Engineer: The target is a DUF6931 family protein from unclassified Endozoicomonas.

Target sequence: MLVTKQTLKKIPQSLATDILQRYEQDRSFRALVYPAMTPVELINLLAQEKMQQELVVFLSHCLLAMESIWWGYLCIDSTGLSLPETEQKTLDVVRRWLHQPVEEYRRMAEIAAQQAGLDNACGWLAQGVFWSGGSITPVNGPQSPAPAWLYAHAVAGAICLAAVLPDGREGDKRYRQFIDMGIDLADGGRGS

Starting minibinder: DDKEKAEVLISFLIPVIRSWFSDDKEEFKDVFRQVLKALKDYIDDELVDDVLEVLDSDDDDDDEVEEKKEKLLELLEKLLEKLRQ

Predicted complex (target, then binder):
């Protein structure tokens, strides 16, 4: 679905390049971008071209950590699939952090990602929580944060992994649903 | 199915490495190892072992770290291209 508004409430940047400077794109993607292009124009172009992974990555970087991780949570939850116990527990930790984003819960997300593994959406989403703030070194070690936007790649990875569940047959439909949810969040909605 | 999951995993490992690679931080390397080990369950390709070998290789200075990063990205791009055939 094309966005008809000129701007989205949570994307105040006037230029797509204001968002794109947050991460690296390959040469073919960069060729699509012109200097005056707005975020909405890029969103619509990527949707029209069915560049769904690239659009998920762009949207995850458009949102600040709380909204971006909430988007990932909603995408996973919207699949309606039963999750293994470790993945469900990981998703529960993410939900707790979303409700109250304190350092204790961010560190619990680190542990949860390790326990669930990084071959699934829940593990990557918890990794995103861990990378979203604080230090990535052991507790009481030297302070060293993750790069500012690394959480957004983790969120995008989680969403794309959720999109191929259970077997990839519904991938296009899931991407469209997830992208619509992300756009709704970007306009100040609840994502559903 | 397993091929699609592997493609997604590799597709998102690449930008993580591009954004941040530091051989002197075990937390960062542990993420890559976890993903690469999981990939061996989904695809049977010697390139995965080659990536692990590069990840674990010695790099004693900044130039060697950057060369390692470039080699990792090269191998992962090859793997991704094979999966998309």
């Amino acid at each position: 679905m094309l966005v008809t508004k000129q701007t989205l409430k949570k994307i105040p940047q006037s230029l797509a390049t204001d968002i794109l400077q947050r991460y690296e794109q390959d040469r073919s993607f960069r060729a699509l971008v012109y200097p005056a292009m707005t975020p909405v124009e890029l969103i619509n172009l990527l949707a029209q071209e069915k560049m769904q992974q690239e659009l998920v990555v762009f949207l995850s970087h458009c949102l600040l950590a709380m909204e971006s991780i909430w988007w990932g949570y909603l995408c996973i939850d919207s699949t309606g699939l039963s999750l293994p116990e470790t993945e469900q527990k990981t998703l529960d930790v993410v939900r707790r952090w979303l409700h109250q984003p304190v350092e204790e819960y961010r560190r619990m997300a680190e542990i949860a990602a390790q326990q669930a593994g990084l071959d699934n959406a829940c593990g990557w989403l918890a990794q995103g929580v861990f990378w979203s703030g604080g230090s990535i070194t052991p507790v009481n070690g030297p302070q060293s944060p993750a790069p500012a936007w690394l959480y957004a790649h983790a969120v995008a990875g989680a969403i794309c992994l959720a999109a191929v569940l259970p077997d990839g047959r519904e991938g296009d439909k899931r991407y469209r649903q997830f992208i619509d949810m992300g756009i709704d969040l970007a306009d100040g909605g609840r994502g559903s | 199915d397993d091929k699609e999951k592997a493609e997604v995993l590799i597709s998102f490992l690449i930008p993580v490495i591009r954004s941040w690679f530091s051989d002197d931080k075990e937390e960062f390397k542990d993420v890559f190892r976890q993903v690469l080990k999981a990939l061996k369950d989904y695809i049977d390709d010697e390139l995965v072992d080659d990536v692990l070998e590069v990840l674990d290789s010695d790099d004693d200075d900044d130039d060697e770290v950057e060369e390692k990063k470039e080699k990792l990205l090269e191998l992962l791009e090859k793997l991704l291209e094979k999966l998309r055939q």

Analyst: All structures and outcomes here are computed predictions, not measurements.

Engineer: What does D1M do? The binder's D1 grazes target P166 and D167.

Analyst: Predicted affinity is essentially unchanged, so the starting design remains the current lead. Methionine rests against target D167, apparently adding little.

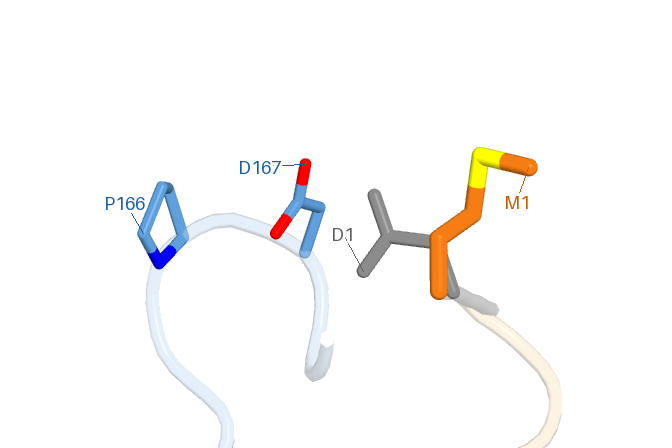
D1M beside target P166 and D167, with the old side chain gray, the new one orange and target residues blue. The close-ups each come from a single predicted structure, whose polar contacts are dashed; the text follows the consensus of the predictions, so the two can differ.

Engineer: And V16Y/R18H? In helix 1, V16 touches target W124, W131 and L150, while R18 brushes target E24.

Analyst: Predicted binding is far weaker. Tyrosine trades target W124 for H153, histidine meets target E24, and binder W20 loses target I136 and P147. Tyrosine may be too bulky, though neither substitution is isolated.

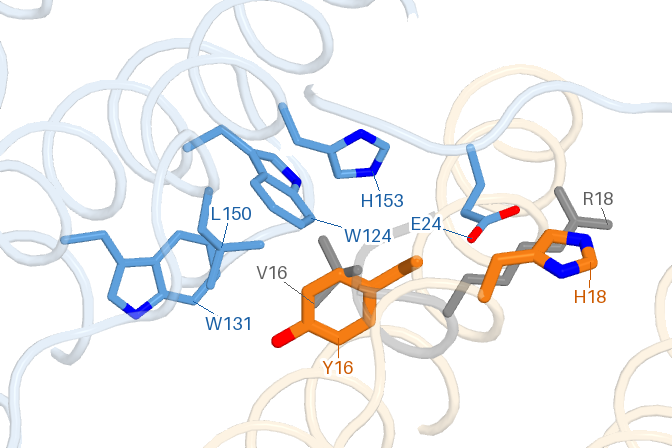
V16Y/R18H with target E24, W124, W131, L150 and H153.

Engineer: F12D/R18Q changes that arginine along with F12, which lies against target V57, A156, G157 and C160.

Analyst: The calculation disfavors it. Aspartate touches target W124 and G157, and glutamine meets target E24. Placing a charge in a largely nonpolar patch is a plausible cost.

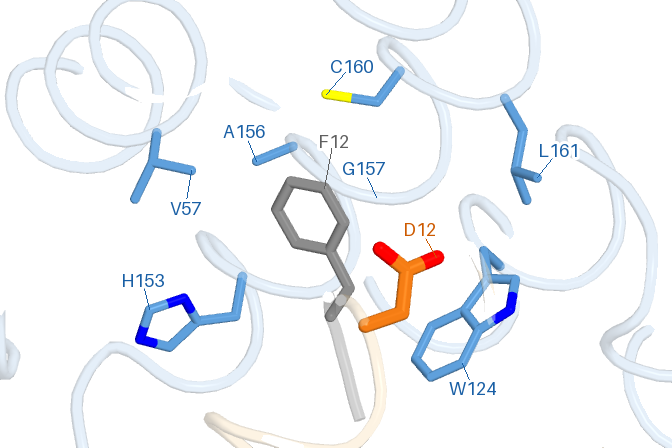
F12D among target V57, W124, A156, G157 and C160.

Engineer: What about D1K/Q34W, changing the terminus and a helix 2 neighbor of target L118?

Analyst: It is far inferior by the score. Lysine makes no lasting contact, while tryptophan keeps target L118 and adds Q114. These contacts don't explain the drop.

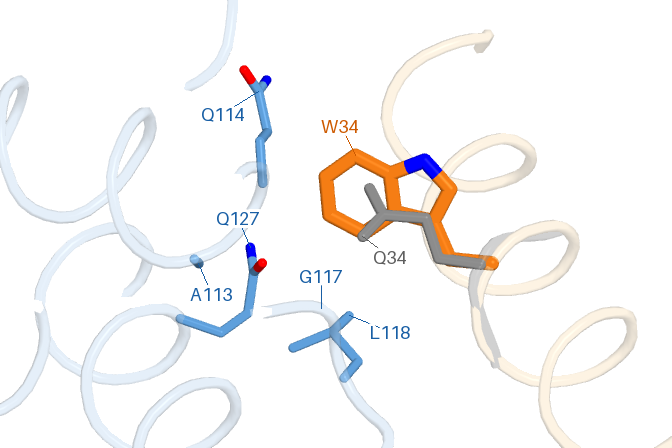
Q34W near target Q114 and L118.

Engineer: P15T/R18N replaces the arginine and a helix 1 proline resting on target H153.

Analyst: Predicted affinity is lower. Threonine only skims target V57 and H153, and asparagine skims target E24. Binder F12 shifts away from target V57, A156 and C160, so the pair may disturb how the helix sits.

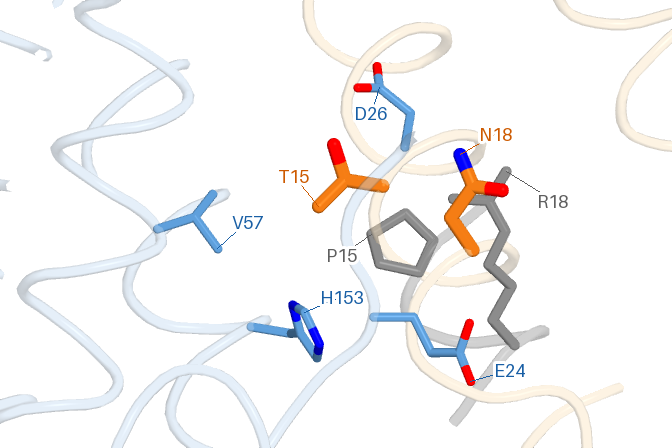
P15T/R18N with target E24, D26, V57 and H153.

Engineer: How does F12K/E27M fare? F12 occupies that nonpolar patch, and E27 in helix 2 touches target I136.

Analyst: It is heavily disfavored by the calculation. The binder cannot be placed reliably, so its contacts are unknown. Burying lysine's charge could be responsible.

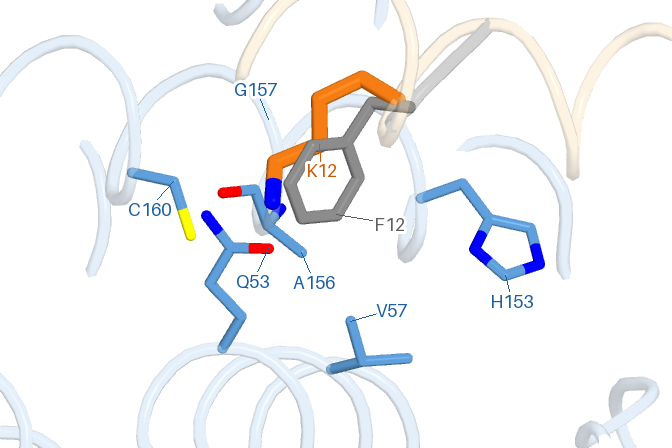
F12K laid onto the earlier design's pose, near target V57, A156, G157 and C160.

Engineer: L9F/F12Y alters F12 and its helix neighbor L9, which contacts target D119 and L161.

Analyst: Predicted binding is much weaker, again without a dependable binding geometry. Crowding at position 9 or a buried hydroxyl at 12 might explain it.

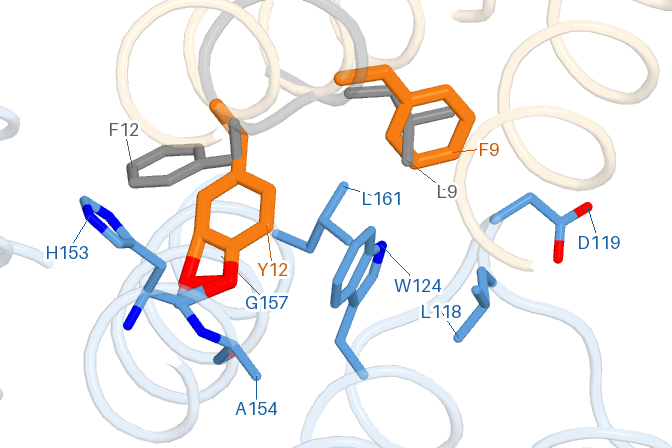
L9F/F12Y with target D119, W124, G157 and L161.

Engineer: And S11Y? This helix 1 serine only just reaches target Q53.

Analyst: It is expected to enhance affinity and becomes the current lead. Tyrosine lies against Q53, probably covering surface that serine cannot. Binder E7 also gains a hydrogen bond to target Q53, and binder R18 a salt bridge to target E24.

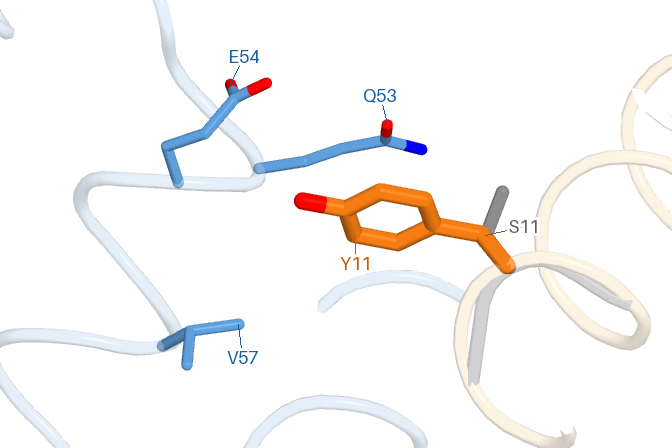
S11Y beside target Q53, E54 and V57.

Engineer: What about L9K/E27T? L9 touches target D119 and L161, and E27 now grazes target I136, T137 and P138.

Analyst: Predicted affinity is far lower. Lysine keeps leucine's neighbors and threonine meets target I136, but binder K5 and Y42 lose hydrogen bonds to target D119. Despite that nearby acid, position 9 may need a nonpolar side chain.

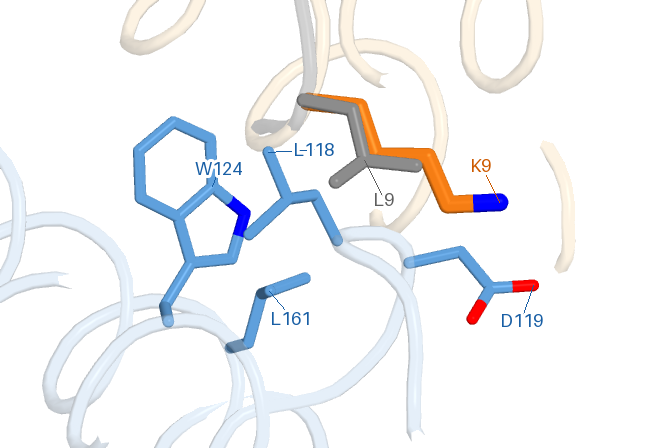
L9K among target L118, D119, W124 and L161.

Engineer: In D24E/V31F, loop residue D24 has no persistent target contact, while V31 in helix 2 touches target L118 and W131.

Analyst: This variant is superior by the score, and both substitutions carry forward. Phenylalanine keeps those neighbors and adds target W124 and Q127, while the new glutamate stays free. The ring probably fills spare room, though its effect isn't isolated.

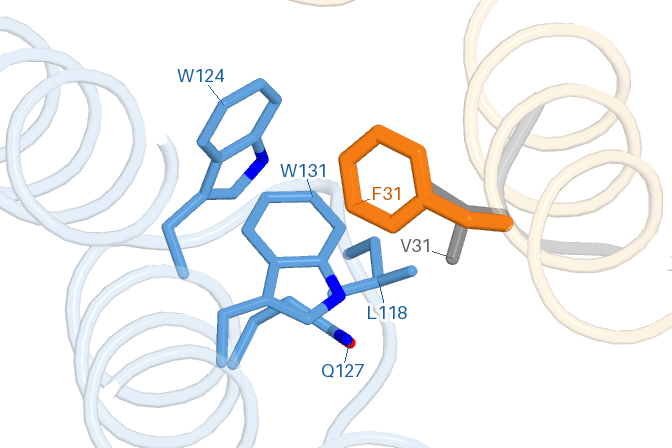
V31F with target L118, W124, Q127 and W131.

Engineer: P15D/E27Y changes the proline on target H153 and the glutamate skimming the target's I136 loop.

Analyst: Predicted binding is stronger, making this the current lead. Aspartate hydrogen-bonds to H153. Tyrosine hydrogen-bonds to target Q127 and W131 and leans on F130 and I136. Both seem to find suitable polar partners, and either could drive the gain.

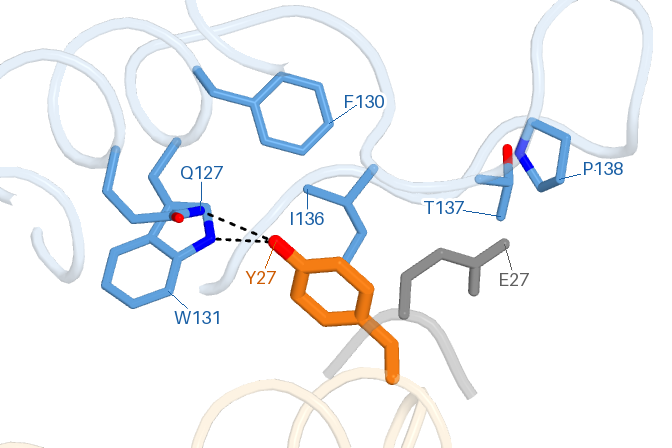
E27Y with target Q127, F130, W131 and I136.

Engineer: And E4M/F31G? E4 touches target V164 and G168, and F31 sits among target L118, W124, Q127 and W131.

Analyst: The pair is expected to reduce affinity. Methionine keeps glutamate's contacts, but glycine retains only a faint touch on target L118. Removing the ring likely leaves a cavity and may loosen the helix.

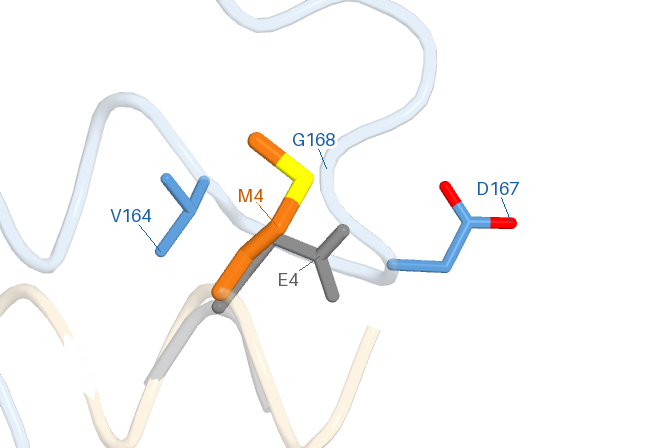
E4M near target V164, D167 and G168.

Engineer: In V16I/D23K, V16 contacts target W124, while loop residue D23 has no regular target partner.

Analyst: It is about level by the score and isn't kept. Isoleucine retains W124 and adds target H153, and lysine stays unengaged. A slightly larger aliphatic residue seems tolerated.

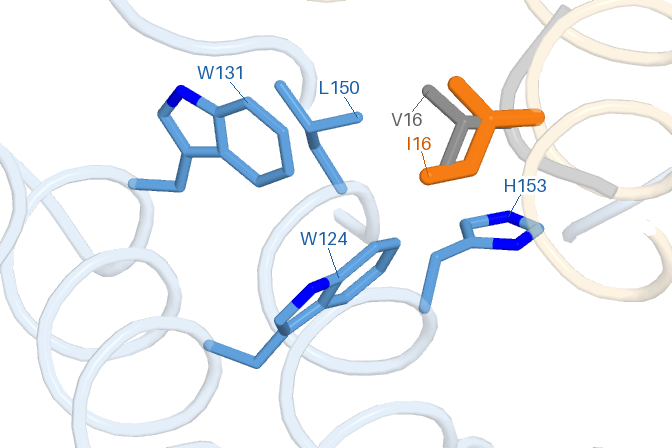
V16I among target W124, W131, L150 and H153.

Engineer: What of F12L/Y42H? F12's target patch now includes W124, and Y42 in helix 2 hydrogen-bonds to target D119.

Analyst: Predicted affinity hardly moves, so the current lead stands. Leucine touches target W124, G157 and L161, and histidine preserves the hydrogen bond. Position 12 apparently needn't be aromatic.

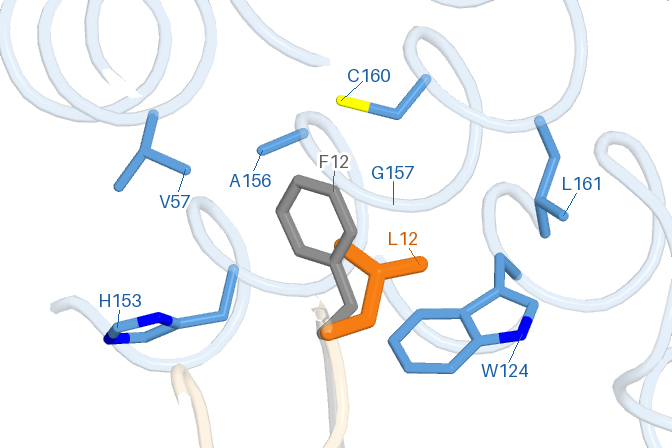
F12L with target V57, W124, G157, C160 and L161.

Engineer: D1M/F12V changes the same phenylalanine, plus D1, now sharing a backbone hydrogen bond with target D167.

Analyst: The calculation has no clear preference, and neither substitution is kept. Methionine disengages, while valine contacts target W124 and G157. Nonpolar character may matter more than size at 12.

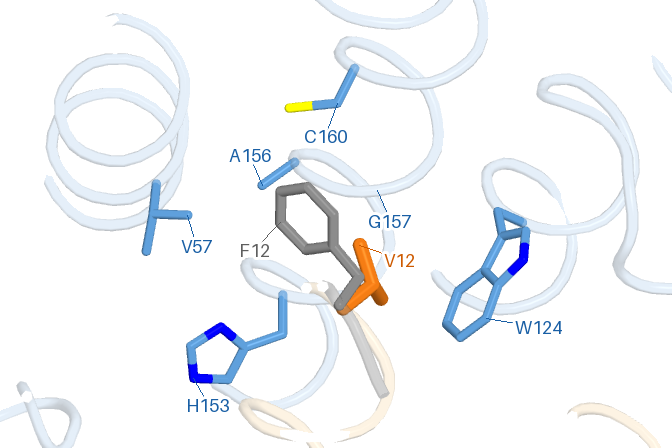
F12V with target V57, W124, A156, G157 and C160.

Engineer: And L13R, at a helix 1 position with no sustained target contact?

Analyst: Predicted binding is far weaker. Arginine grazes target W124, while binder F12 and V35 both lose it. Leucine may support the binder's own helix packing, which a long, charged side chain would disrupt.

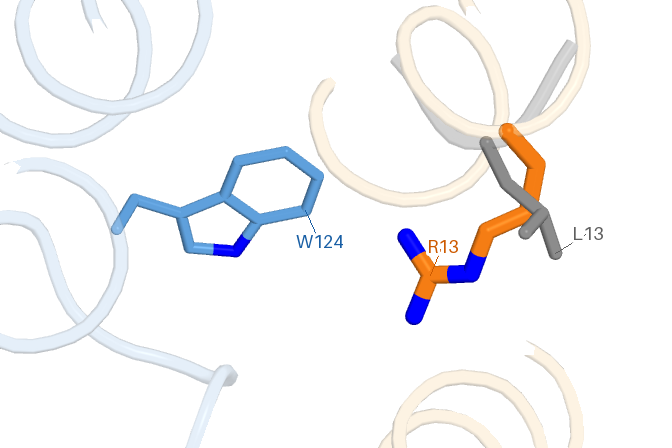
L13R beside target W124.

Engineer: Y11T/F31L replaces two rings, one on target Q53 and E54, the other among target L118, W124, Q127 and W131.

Analyst: That variant is inferior by the score. Threonine scarcely reaches Q53, and leucine keeps only L118 and W131. Reduced coverage at either site could account for it.

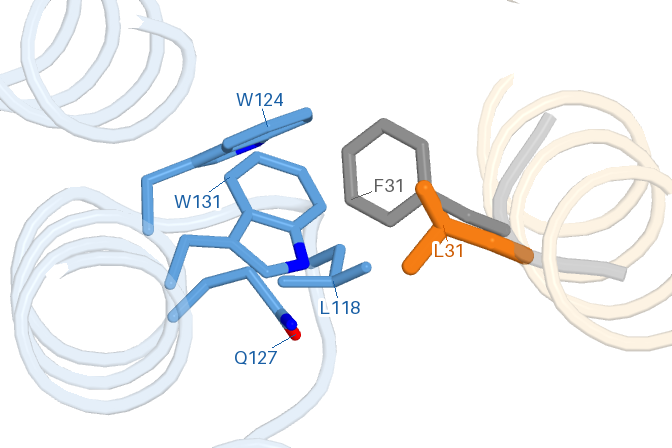
F31L with target L118, W124, Q127 and W131.

Engineer: How about Q34E/Y42H? Q34 rests on target L118, and Y42 hydrogen-bonds to target D119.

Analyst: Predicted affinity is similar, leaving the current lead in place. Glutamate only brushes L118, suggesting that contact matters little, and histidine again maintains the bond to D119.

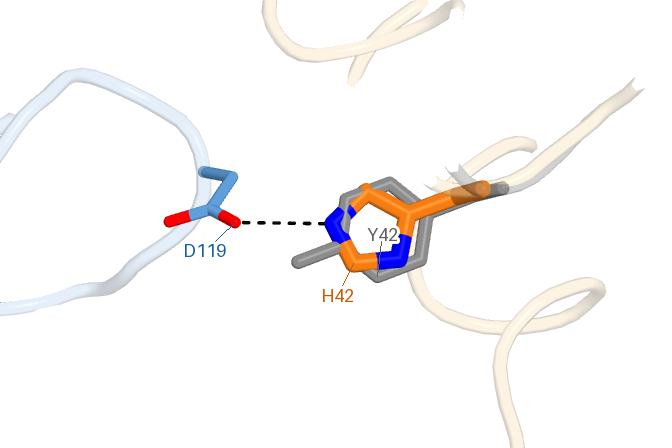
Y42H beside target D119.

Engineer: Which design is best overall?

Analyst: The one carrying S11Y/P15D/D24E/E27Y/V31F. Its predicted binding is far stronger than the starting design's, and its interface is modelled with confidence.

Final sequence: DDKEKAEVLIYFLIDVIRSWFSDEKEYFKDFFRQVLKALKDYIDDELVDDVLEVLDSDDDDDDEVEEKKEKLLELLEKLLEKLRQ

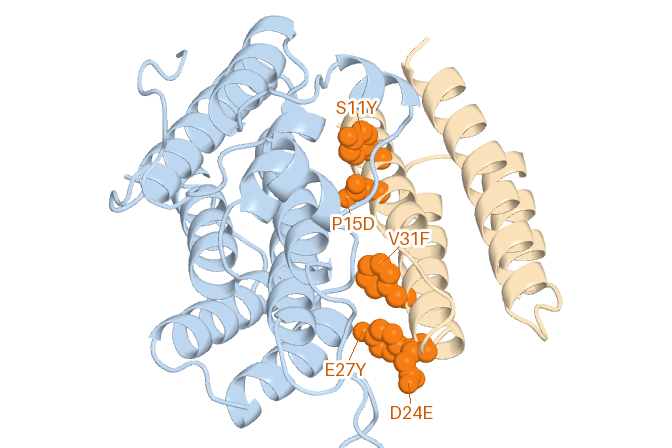
The final complex, with the target pale blue, the binder pale orange and side chains that differ from the start as orange spheres.

Engineer: What does this target want from a binder?

Analyst: The predictions favor two helices presenting a nonpolar center. On helix 1, binder V8, L9, F12 and V16 cover the target surface around W124, G157, C160 and L161. Leucine or valine appears acceptable at 12, and isoleucine at 16. On helix 2, phenylalanine at 31 reaches target W124 and W131, and variants with smaller residues there are disfavored.

Around that center, they favor tyrosine at 11 against target Q53, the only gain traced to a single substitution. They also favor the pairing of aspartate at 15, bonded to target H153, with tyrosine at 27, bonded to target Q127 and W131. Tyrosine or histidine at 42 can partner target D119.

They argue against arginine at binder position 13. Less certainly, because these substitutions come in pairs, they disfavor charge at 9 or 12, phenylalanine at 9 with tyrosine at 12, large rings at 16 or 34, and replacing R18.